# Exploring minibinder substitutions against a Niallia cysteine hydrolase

The target, a YiiX/YebB-like N1pC/P60 family cysteine hydrolase from Niallia, possibly one domain of it: MAAATYTYPGTKVIAKAGDILVTNSTSSSGFAGHAGIVTSNGIMFSSIANTKANPRNLSLKDWFSKYNNTKVVRINSSTKAKTAANWATSYVRNHANASYSITTNLKGLDPTYCSKIVWQAYVLGGTGVFDNRSVGIKVPYNLLYKGYYKGVTPKRVALIGSNFGANTSSNL

The starting 73-residue minibinder: QVLSEEELRRVRELYRKLESGNTEGINVDEAERFASELLERVNKAANSPEAKRLMKRLSRMLSMLSEVRYARQ

Computed backbone of the complex, before any changes:
């Protein structure tokens, strides 16, 4: 059965479940940056937009209509990526009333924030891709540091826009 | 008002060290706890221009601290 697909703007790269989206837009999320994870259907993403929003699955078209610059990170394990995507897709559906707050409890499901959803998808989904910590804050730009990934190789499969700052050293 | 003068001074000092790459003396666990606790507190504060600037700085500091941690492994 042919499923609907989404191609990242200005590229030939087809979005896949578990792709990590990071934008340098900052104002509405409170962070430097914003993050999301591509859902199991490959045409939407899971995130929480701002302090007045709840966790949601939204179209990738909406992401790219809103944010001028995005880096897309894909790991070299489709199984682990799909596992994380399934976790996030289910999380935003099952916790649609969770509130936005940046807190240090990494294992709590409510409140949450954009990059915490992505981190939890990979950690609470059981993939082992990120460190399994209980206390801290995972900021969006952590997802662009190669050293954060365990047991997999992350690649920046897409760069959309011209105004993302230079990555030096080992960043994506 | 959101952060004390001492806290602001410590943020500026830590940020300068991270930005300049002069990081050998930084206790990463302690610095992460400090920046994380401040970020959580600032996030609860009113949505002021000052709070937004602090959120961005603290967020960047946490990113740089993560890089220091991994580089030391």
């Amino acid at each position: 059965m042919a499923a609907a697909t989404y191609t990242y703007p200005g590229t030939k790269v087809i979005a896949k479940a578990g792709d990590i989206l990071v934008t340098n837009s900052t104002s509405s999320s409170g962070f430097a940056g914003h993050a999301g994870i591509v859902t199991s259907n490959g045409i939407m993403f899971s995130s929480i937009a701002n302090t007045k929003a709840n966790p949601r699955n939204l179209s990738l078209k909406d992401w790219f209509s809103k944010y001028n610059n995005t880096k897309v990170v894909r790991i070299n394990s489709s199984t682990k990526a799909k596992t994380a995507a399934n976790w996030a897709t289910s999380y935003v559906r099952n916790h649609a009333n969770a509130s936005y707050s940046i807190t240090t409890n990494l294992k709590g499901l409510d409140p949450t924030y954009c990059s915490k959803i992505v981190w939890q998808a990979y950690v609470l989904g059981g993939t082992g891709v990120f460190d399994n910590r209980s206390v801290g804050i995972k900021v969006p730009y952590n997802l662009l540091y190669k050293g954060y990934y365990k047991g997999v190789t992350p690649k920046r499969v897409a760069l959309i826009g011209s105004n993302f700052g230079a990555n030096t050293s080992s960043n994506l | 008002q959101v952060l004390s003068e001492e806290e602001l001074r410590r943020v500026r000092e830590l940020y300068r060290k991270l930005e300049s790459g002069n990081t050998e003396g930084i206790n990463v666990d302690e610095a992460e706890r400090f920046a994380s606790e401040l970020l959580e507190r600032v996030n609860k504060a009113a949505n002021s221009p000052e709070a937004k600037r602090l959120m961005k700085r603290l967020s960047r500091m946490l990113s740089m601290l993560s890089e220091v941690r991994y580089a030391r492994q």

The site is mostly loops. The binder's second helix lies against target F31, I102, T103 and I137, while its third reaches target G30, V139, N142, Y145 and G147.

All structures and binding effects here come from prediction, not laboratory tests. Each mutant is built on and compared with the reference, the best design so far.

## E32→V

Q: Is E32→V predicted to bind more weakly than the reference, or more strongly?

A: More weakly, the prediction says. Binder E32 only grazes target R133, and valine finds no steady partner. Losing a nearby opposite charge may be the cost.

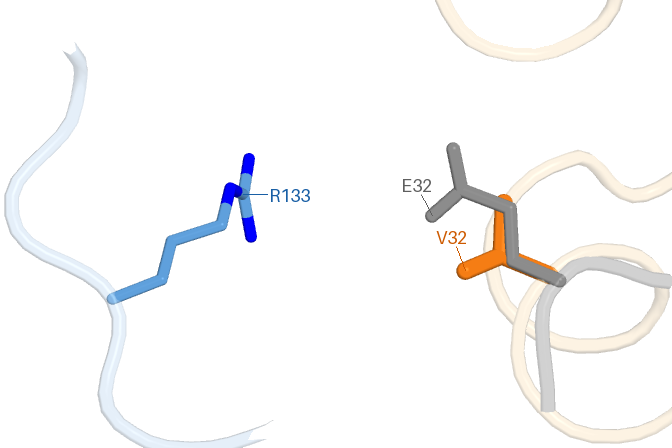
E32→V near target R133, with the old side chain gray, the new one orange and target residues blue. Each close-up shows one of several predicted models, with close polar atoms joined by dashes; only those that persist from model to model count as bonds in the text.

## S59→V + S66→Y

Q: Should we expect S59→V + S66→Y to boost binding?

A: No, expect a steep decline. Valine turns a glancing contact into packing on target F31 and V139. Tyrosine rests on target N142 and Y148 but loses serine's hydrogen bond to N142. The extra packing doesn't compensate, and either substitution could be responsible.

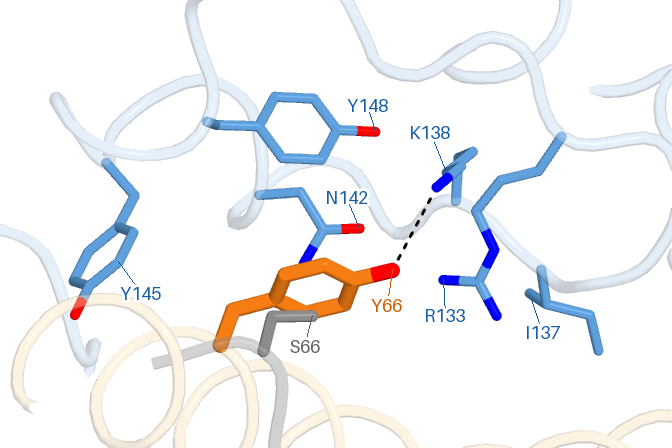
S66→Y among target N142, Y145 and Y148.

## M55→Q + Y70→L

Q: Could M55→Q + Y70→L give a tighter predicted hold?

A: No, a far looser hold is predicted. In the reference, binder M55 and Y70 lie on target G30 and G147, where the absence of side chains lets large groups approach the backbone. The mutant has no reliable placement, so its contacts can't be read.

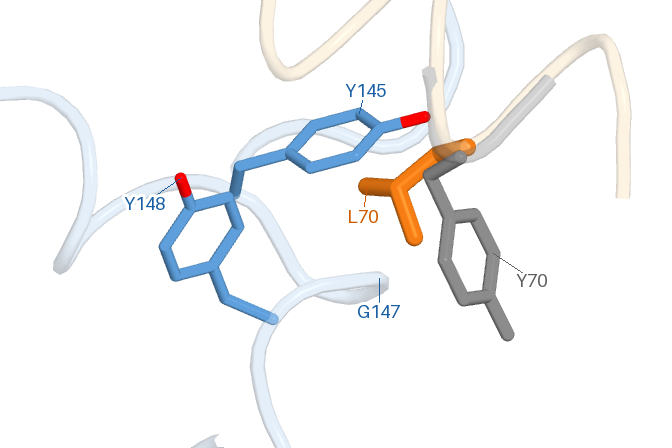
Y70→L, overlaid on the earlier design's pose, beside target Y145, G147 and Y148.

## R69→Q

Q: Would R69→Q weaken predicted binding or strengthen it?

A: Probably neither; the predictions are roughly equal. Binder R69 sits near the similarly positive target R133, while neutral glutamine just brushes D131 and R133. Removing that apparent repulsion gains nothing, and arginine stays.

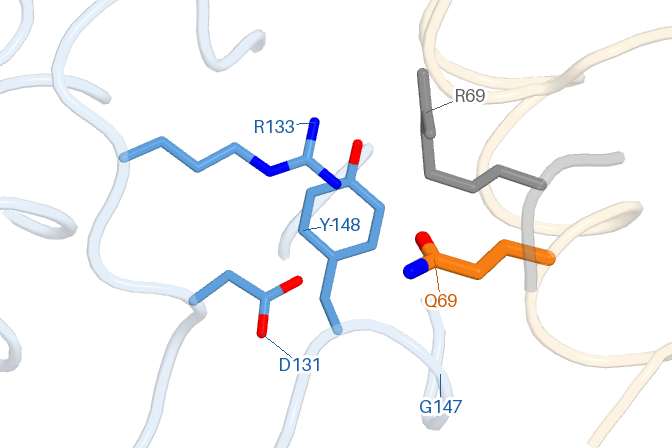
R69→Q near target D131 and R133.

## S59→Y + E67→F

Q: Should we expect S59→Y + E67→F to improve binding?

A: No, a large drop is predicted. Binder S59 lightly touches target F31, A32 and V139, and E67 rests on target Y145. With both aromatics, the binder's position becomes uncertain. Crowding at 59 is plausible but not tested alone.

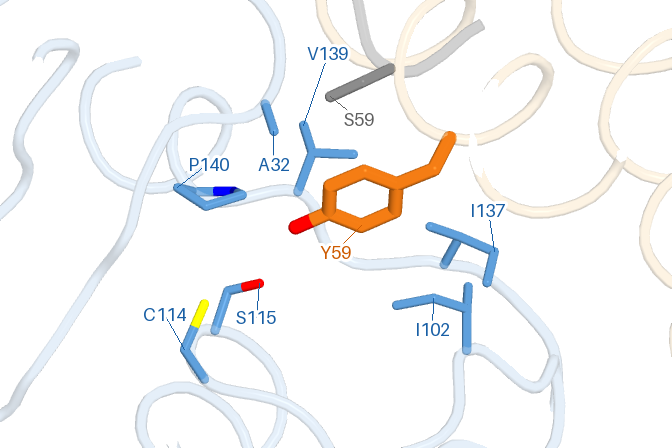
S59→Y with target A32, I102, I137 and V139.

## Y70→I + A71→T

Q: Could Y70→I + A71→T tighten the modelled grip?

A: No, the modelled grip is looser. Isoleucine keeps tyrosine's contact with target G147 and adds Y145, while neither residue at 71 steadily touches the target. A flat ring may suit the glycine better, though the effects aren't separated.

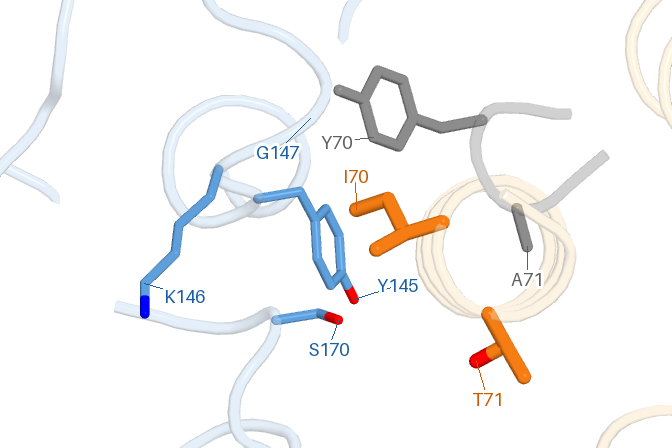
Y70→I + A71→T near target Y145 and G147.

## E32→I + L62→V

Q: Is E32→I + L62→V predicted to bind more weakly or more strongly?

A: More strongly, by prediction. Isoleucine trades glutamate's faint contact with target R133 for hydrophobic packing on V135. The shorter valine at 62 keeps target V139 but leaves I137.

Elsewhere, binder R69 moves away from target R133 and forms a salt bridge with D131. Binder E40 gains target I102, while L39 loses F31 and I102. This suggests a resettled interface, with neither substitution clearly due the credit. Both enter the reference.

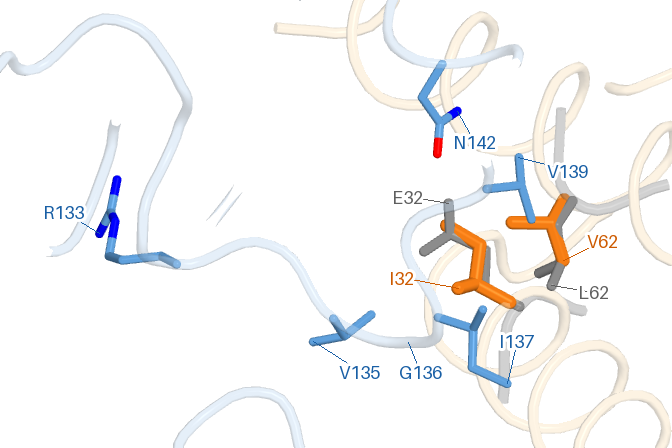
E32→I + L62→V around target R133, V135, I137 and V139.

## N43→S + S63→Q

Q: Should we expect a boost from N43→S + S63→Q?

A: Yes, a boost is predicted. Serine at 43 still touches target I102 but loses asparagine's hydrogen bond to its backbone. At 63, where serine hardly reached the target, the longer glutamine packs on V139 and Y141 and hydrogen-bonds to the A166 backbone.

Binder E40 also gains target T104, while binder K56 leaves target A32 and binder S66 loses its bond to N142. Glutamine's reach may outweigh the losses, but only the pair is tested. Both are carried forward.

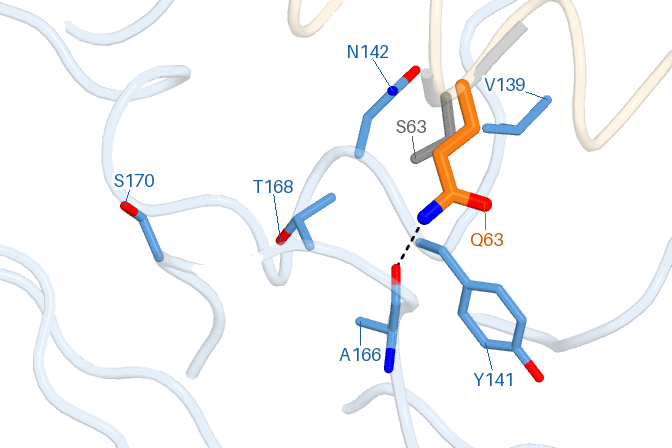
S63→Q beside target V139, Y141 and A166.

## E67→Y

Q: Could E67→Y give a tighter computed hold on the target?

A: No, the predicted hold stays similar. Glutamate lies against target Y145 and T168, and tyrosine keeps only Y145. This position apparently needs no charge, but a ring earns nothing, so E67 remains.

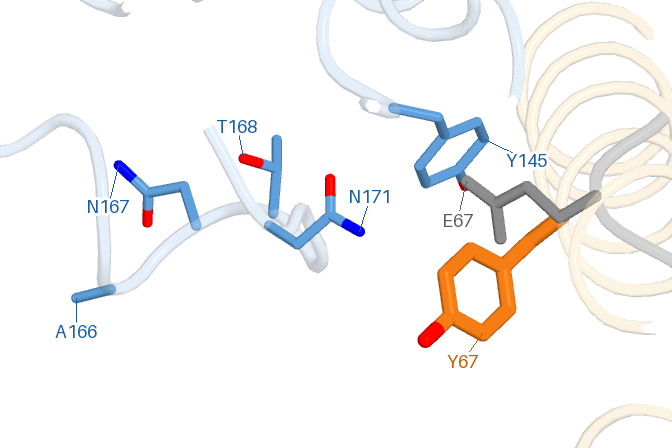
E67→Y near target Y145 and T168.

## R33→N

Q: Would R33→N make predicted binding weaker or stronger?

A: Probably neither, as modelled. Arginine's long chain rests on target V135, whereas asparagine merely skims V135 and G136. That contact seems dispensable, and the reference stands.

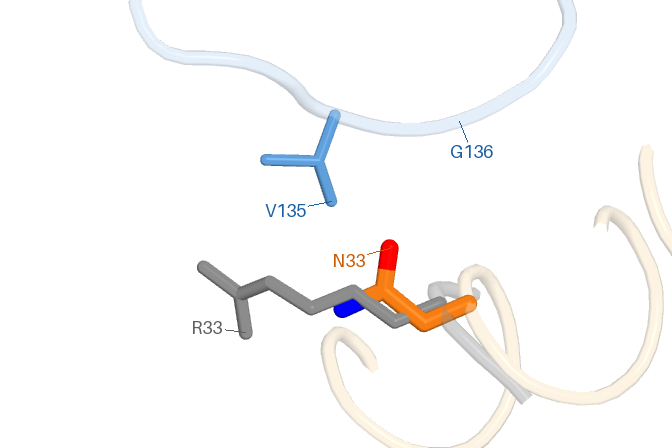
R33→N beside target V135 and G136.

## L39→F + E67→Q

Q: Should L39→F + E67→Q raise predicted affinity?

A: No, expect essentially no change. Phenylalanine extends leucine's contact with target I137 to F31 and I102, and binder V62 regains I137. Glutamine stays on target Y145 and hydrogen-bonds to it, but leaves T168. The added contacts bring no net benefit, so neither is kept.

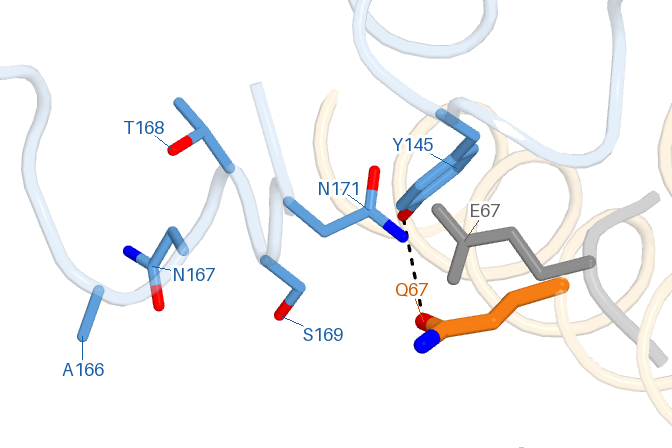
E67→Q near target Y145 and T168.

## E67→P + R69→I

Q: Could E67→P + R69→I secure a firmer predicted hold?

A: No, the computed hold is much looser. Proline retains target Y145 but tends to disrupt helices. Isoleucine gives up arginine's salt bridge to target D131 and its contact with S134, only grazing R133. Binder I32 and R33 also leave target V135, and new contacts, including a salt bridge from binder D29 to target R133, don't compensate. Either substitution could contribute.

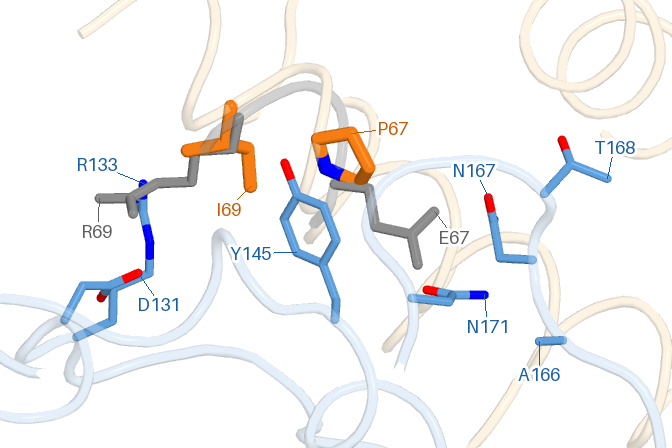
E67→P + R69→I with target D131, R133 and Y145.

## E40→Y

Q: Is E40→Y expected to bind more weakly or more strongly?

A: Far more weakly, the prediction suggests. Binder E40 lies along target I102, T103 and T104, hydrogen-bonding to both the backbone and side chain of T104. With tyrosine, no dependable pose emerges. A bulky ring probably can't reproduce the carboxylate's fit.

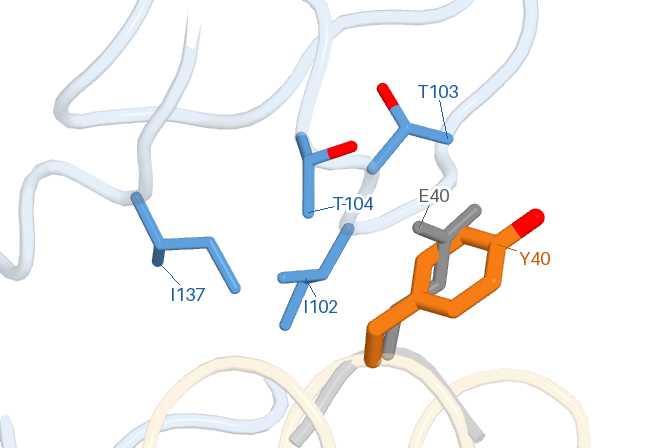
E40→Y by target I102, T103 and T104.

## I32→T

Q: Should we expect I32→T to help binding?

A: Yes, a gain is predicted. Both side chains rest on target V135, so the contacts don't explain it. Threonine may offer a useful mix of packing and polarity here, and it joins the reference.

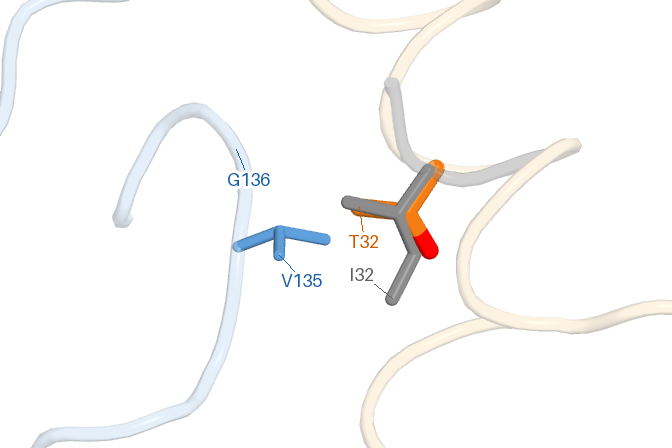
I32→T next to target V135 and G136.

## M55→S + E67→Y

Q: Could M55→S + E67→Y give a tighter modelled hold?

A: No, a much looser one is expected. Serine replaces methionine's packing on target G30 with a hydrogen bond to its backbone. Tyrosine keeps target Y145 and swaps glutamate's bond to N167 for bonds to the Y141 and S169 backbones. Binder D29, T32 and R33 all leave target V135, despite gains near I102 and F31.

E67→Y alone was neutral in an earlier reference, so losing methionine is the likelier cause.

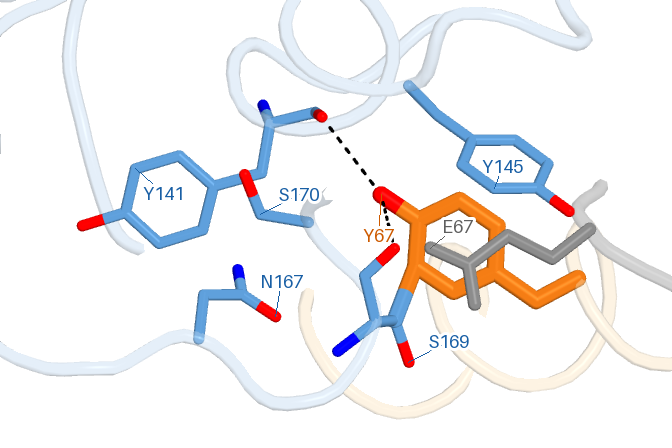
E67→Y among target Y141, Y145, N167 and S169.

## L39→G

Q: Would L39→G weaken computed binding or strengthen it?

A: Weaken it sharply, the prediction says. Leucine packs against target I137, which glycine scarcely reaches. Glycine probably leaves a hydrophobic gap and may also destabilize the helix.

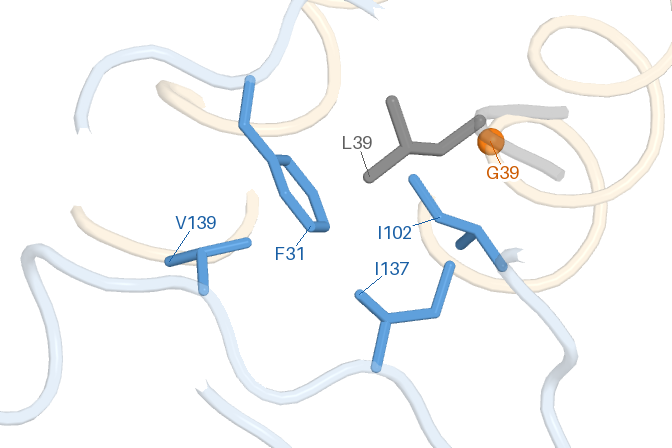
L39→G facing target F31, I102 and I137.

## E40→R

Q: Should we expect E40→R to boost binding?

A: No, expect a decline. Arginine retains only target T103, losing I102 and the hydrogen bonds to T104. Binder D29 and R33 leave target V135 and the R69 salt bridge breaks, although Y70 gains target Y145. As with tyrosine, the loop seems to prefer glutamate's hydrogen-bond acceptors.

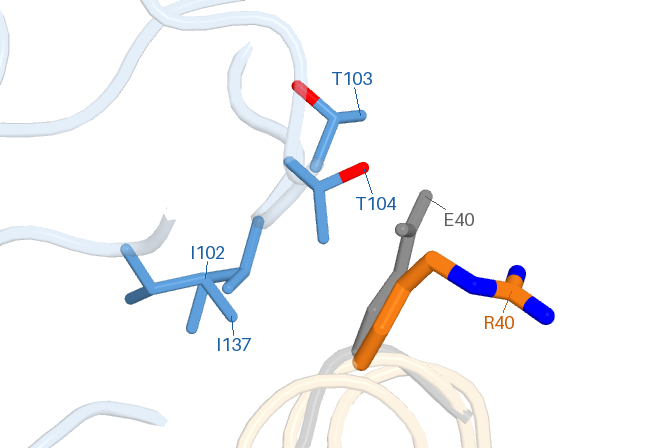
E40→R by target I102, T103 and T104.

## V62→Q + Y70→L

Q: Could V62→Q + Y70→L tighten the modelled hold?

A: No, the predicted hold is far looser. Glutamine keeps valine's contact with target V139 and hydrogen-bonds to the I137 backbone. Leucine keeps target G147 and Y148 but trades D131 for Y145. The R69 salt bridge disappears, and binder D29 and R33 again leave target V135. A polar group beside V139 or the missing ring could each be costly.

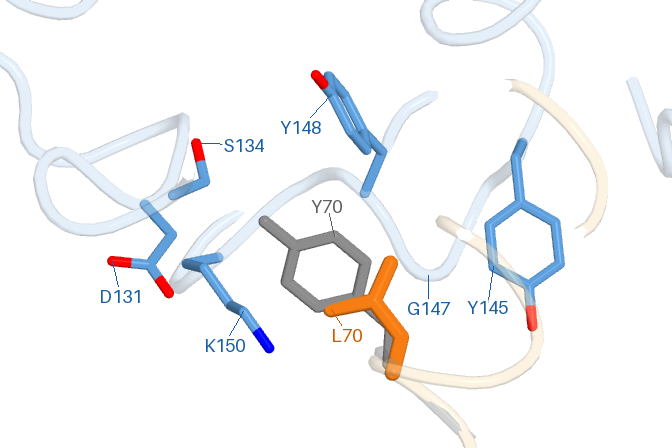
Y70→L near target D131, Y145, G147 and Y148.

## The resulting design

The best design carries E32→T + N43→S + L62→V + S63→Q: QVLSEEELRRVRELYRKLESGNTEGINVDEATRFASELLERVSKAANSPEAKRLMKRLSRMVQMLSEVRYARQ

It is predicted to bind far better than the start, with a confidently modelled interface.

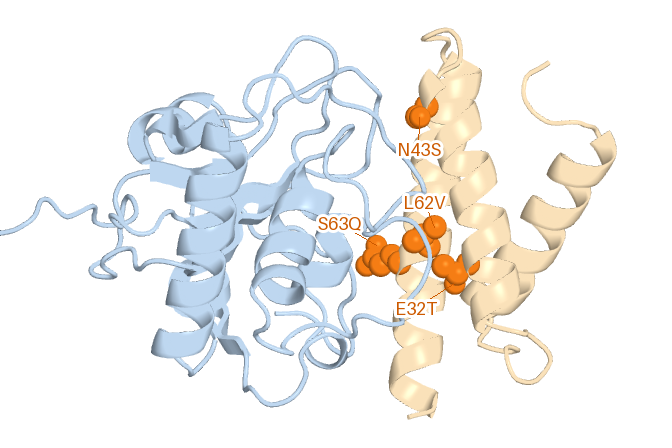
The final complex, with the target pale blue, the binder pale orange and side chains that differ from the start as orange spheres.

## What this target wants

On the binder's second helix, the predictions favor glutamate at 40, bonded to target T104, and a hydrophobic residue at 39 against target I137, beside binder S36's backbone hydrogen bond to that residue. Threonine at 32 suits target V135, and serine works at 43 against target I102.

On the third helix, they favor methionine at 55 over target G30, valine at 62 on V139 and glutamine at 63 reaching the A166 backbone. Arginine at 69 pairs with target D131, and tyrosine at 70 covers G147 and Y148. These preferences rest on paired substitutions, so they are less certain. Positions 33 and 67 look more forgiving.

The predictions argue against glycine at 39 and tyrosine or arginine at 40. More tentatively, they disfavor polar replacements at 55, larger residues at 59 or 66, proline at 67 and aliphatic residues at 70. Extra contacts alone are a poor guide, since several mutants add them without improving predicted binding.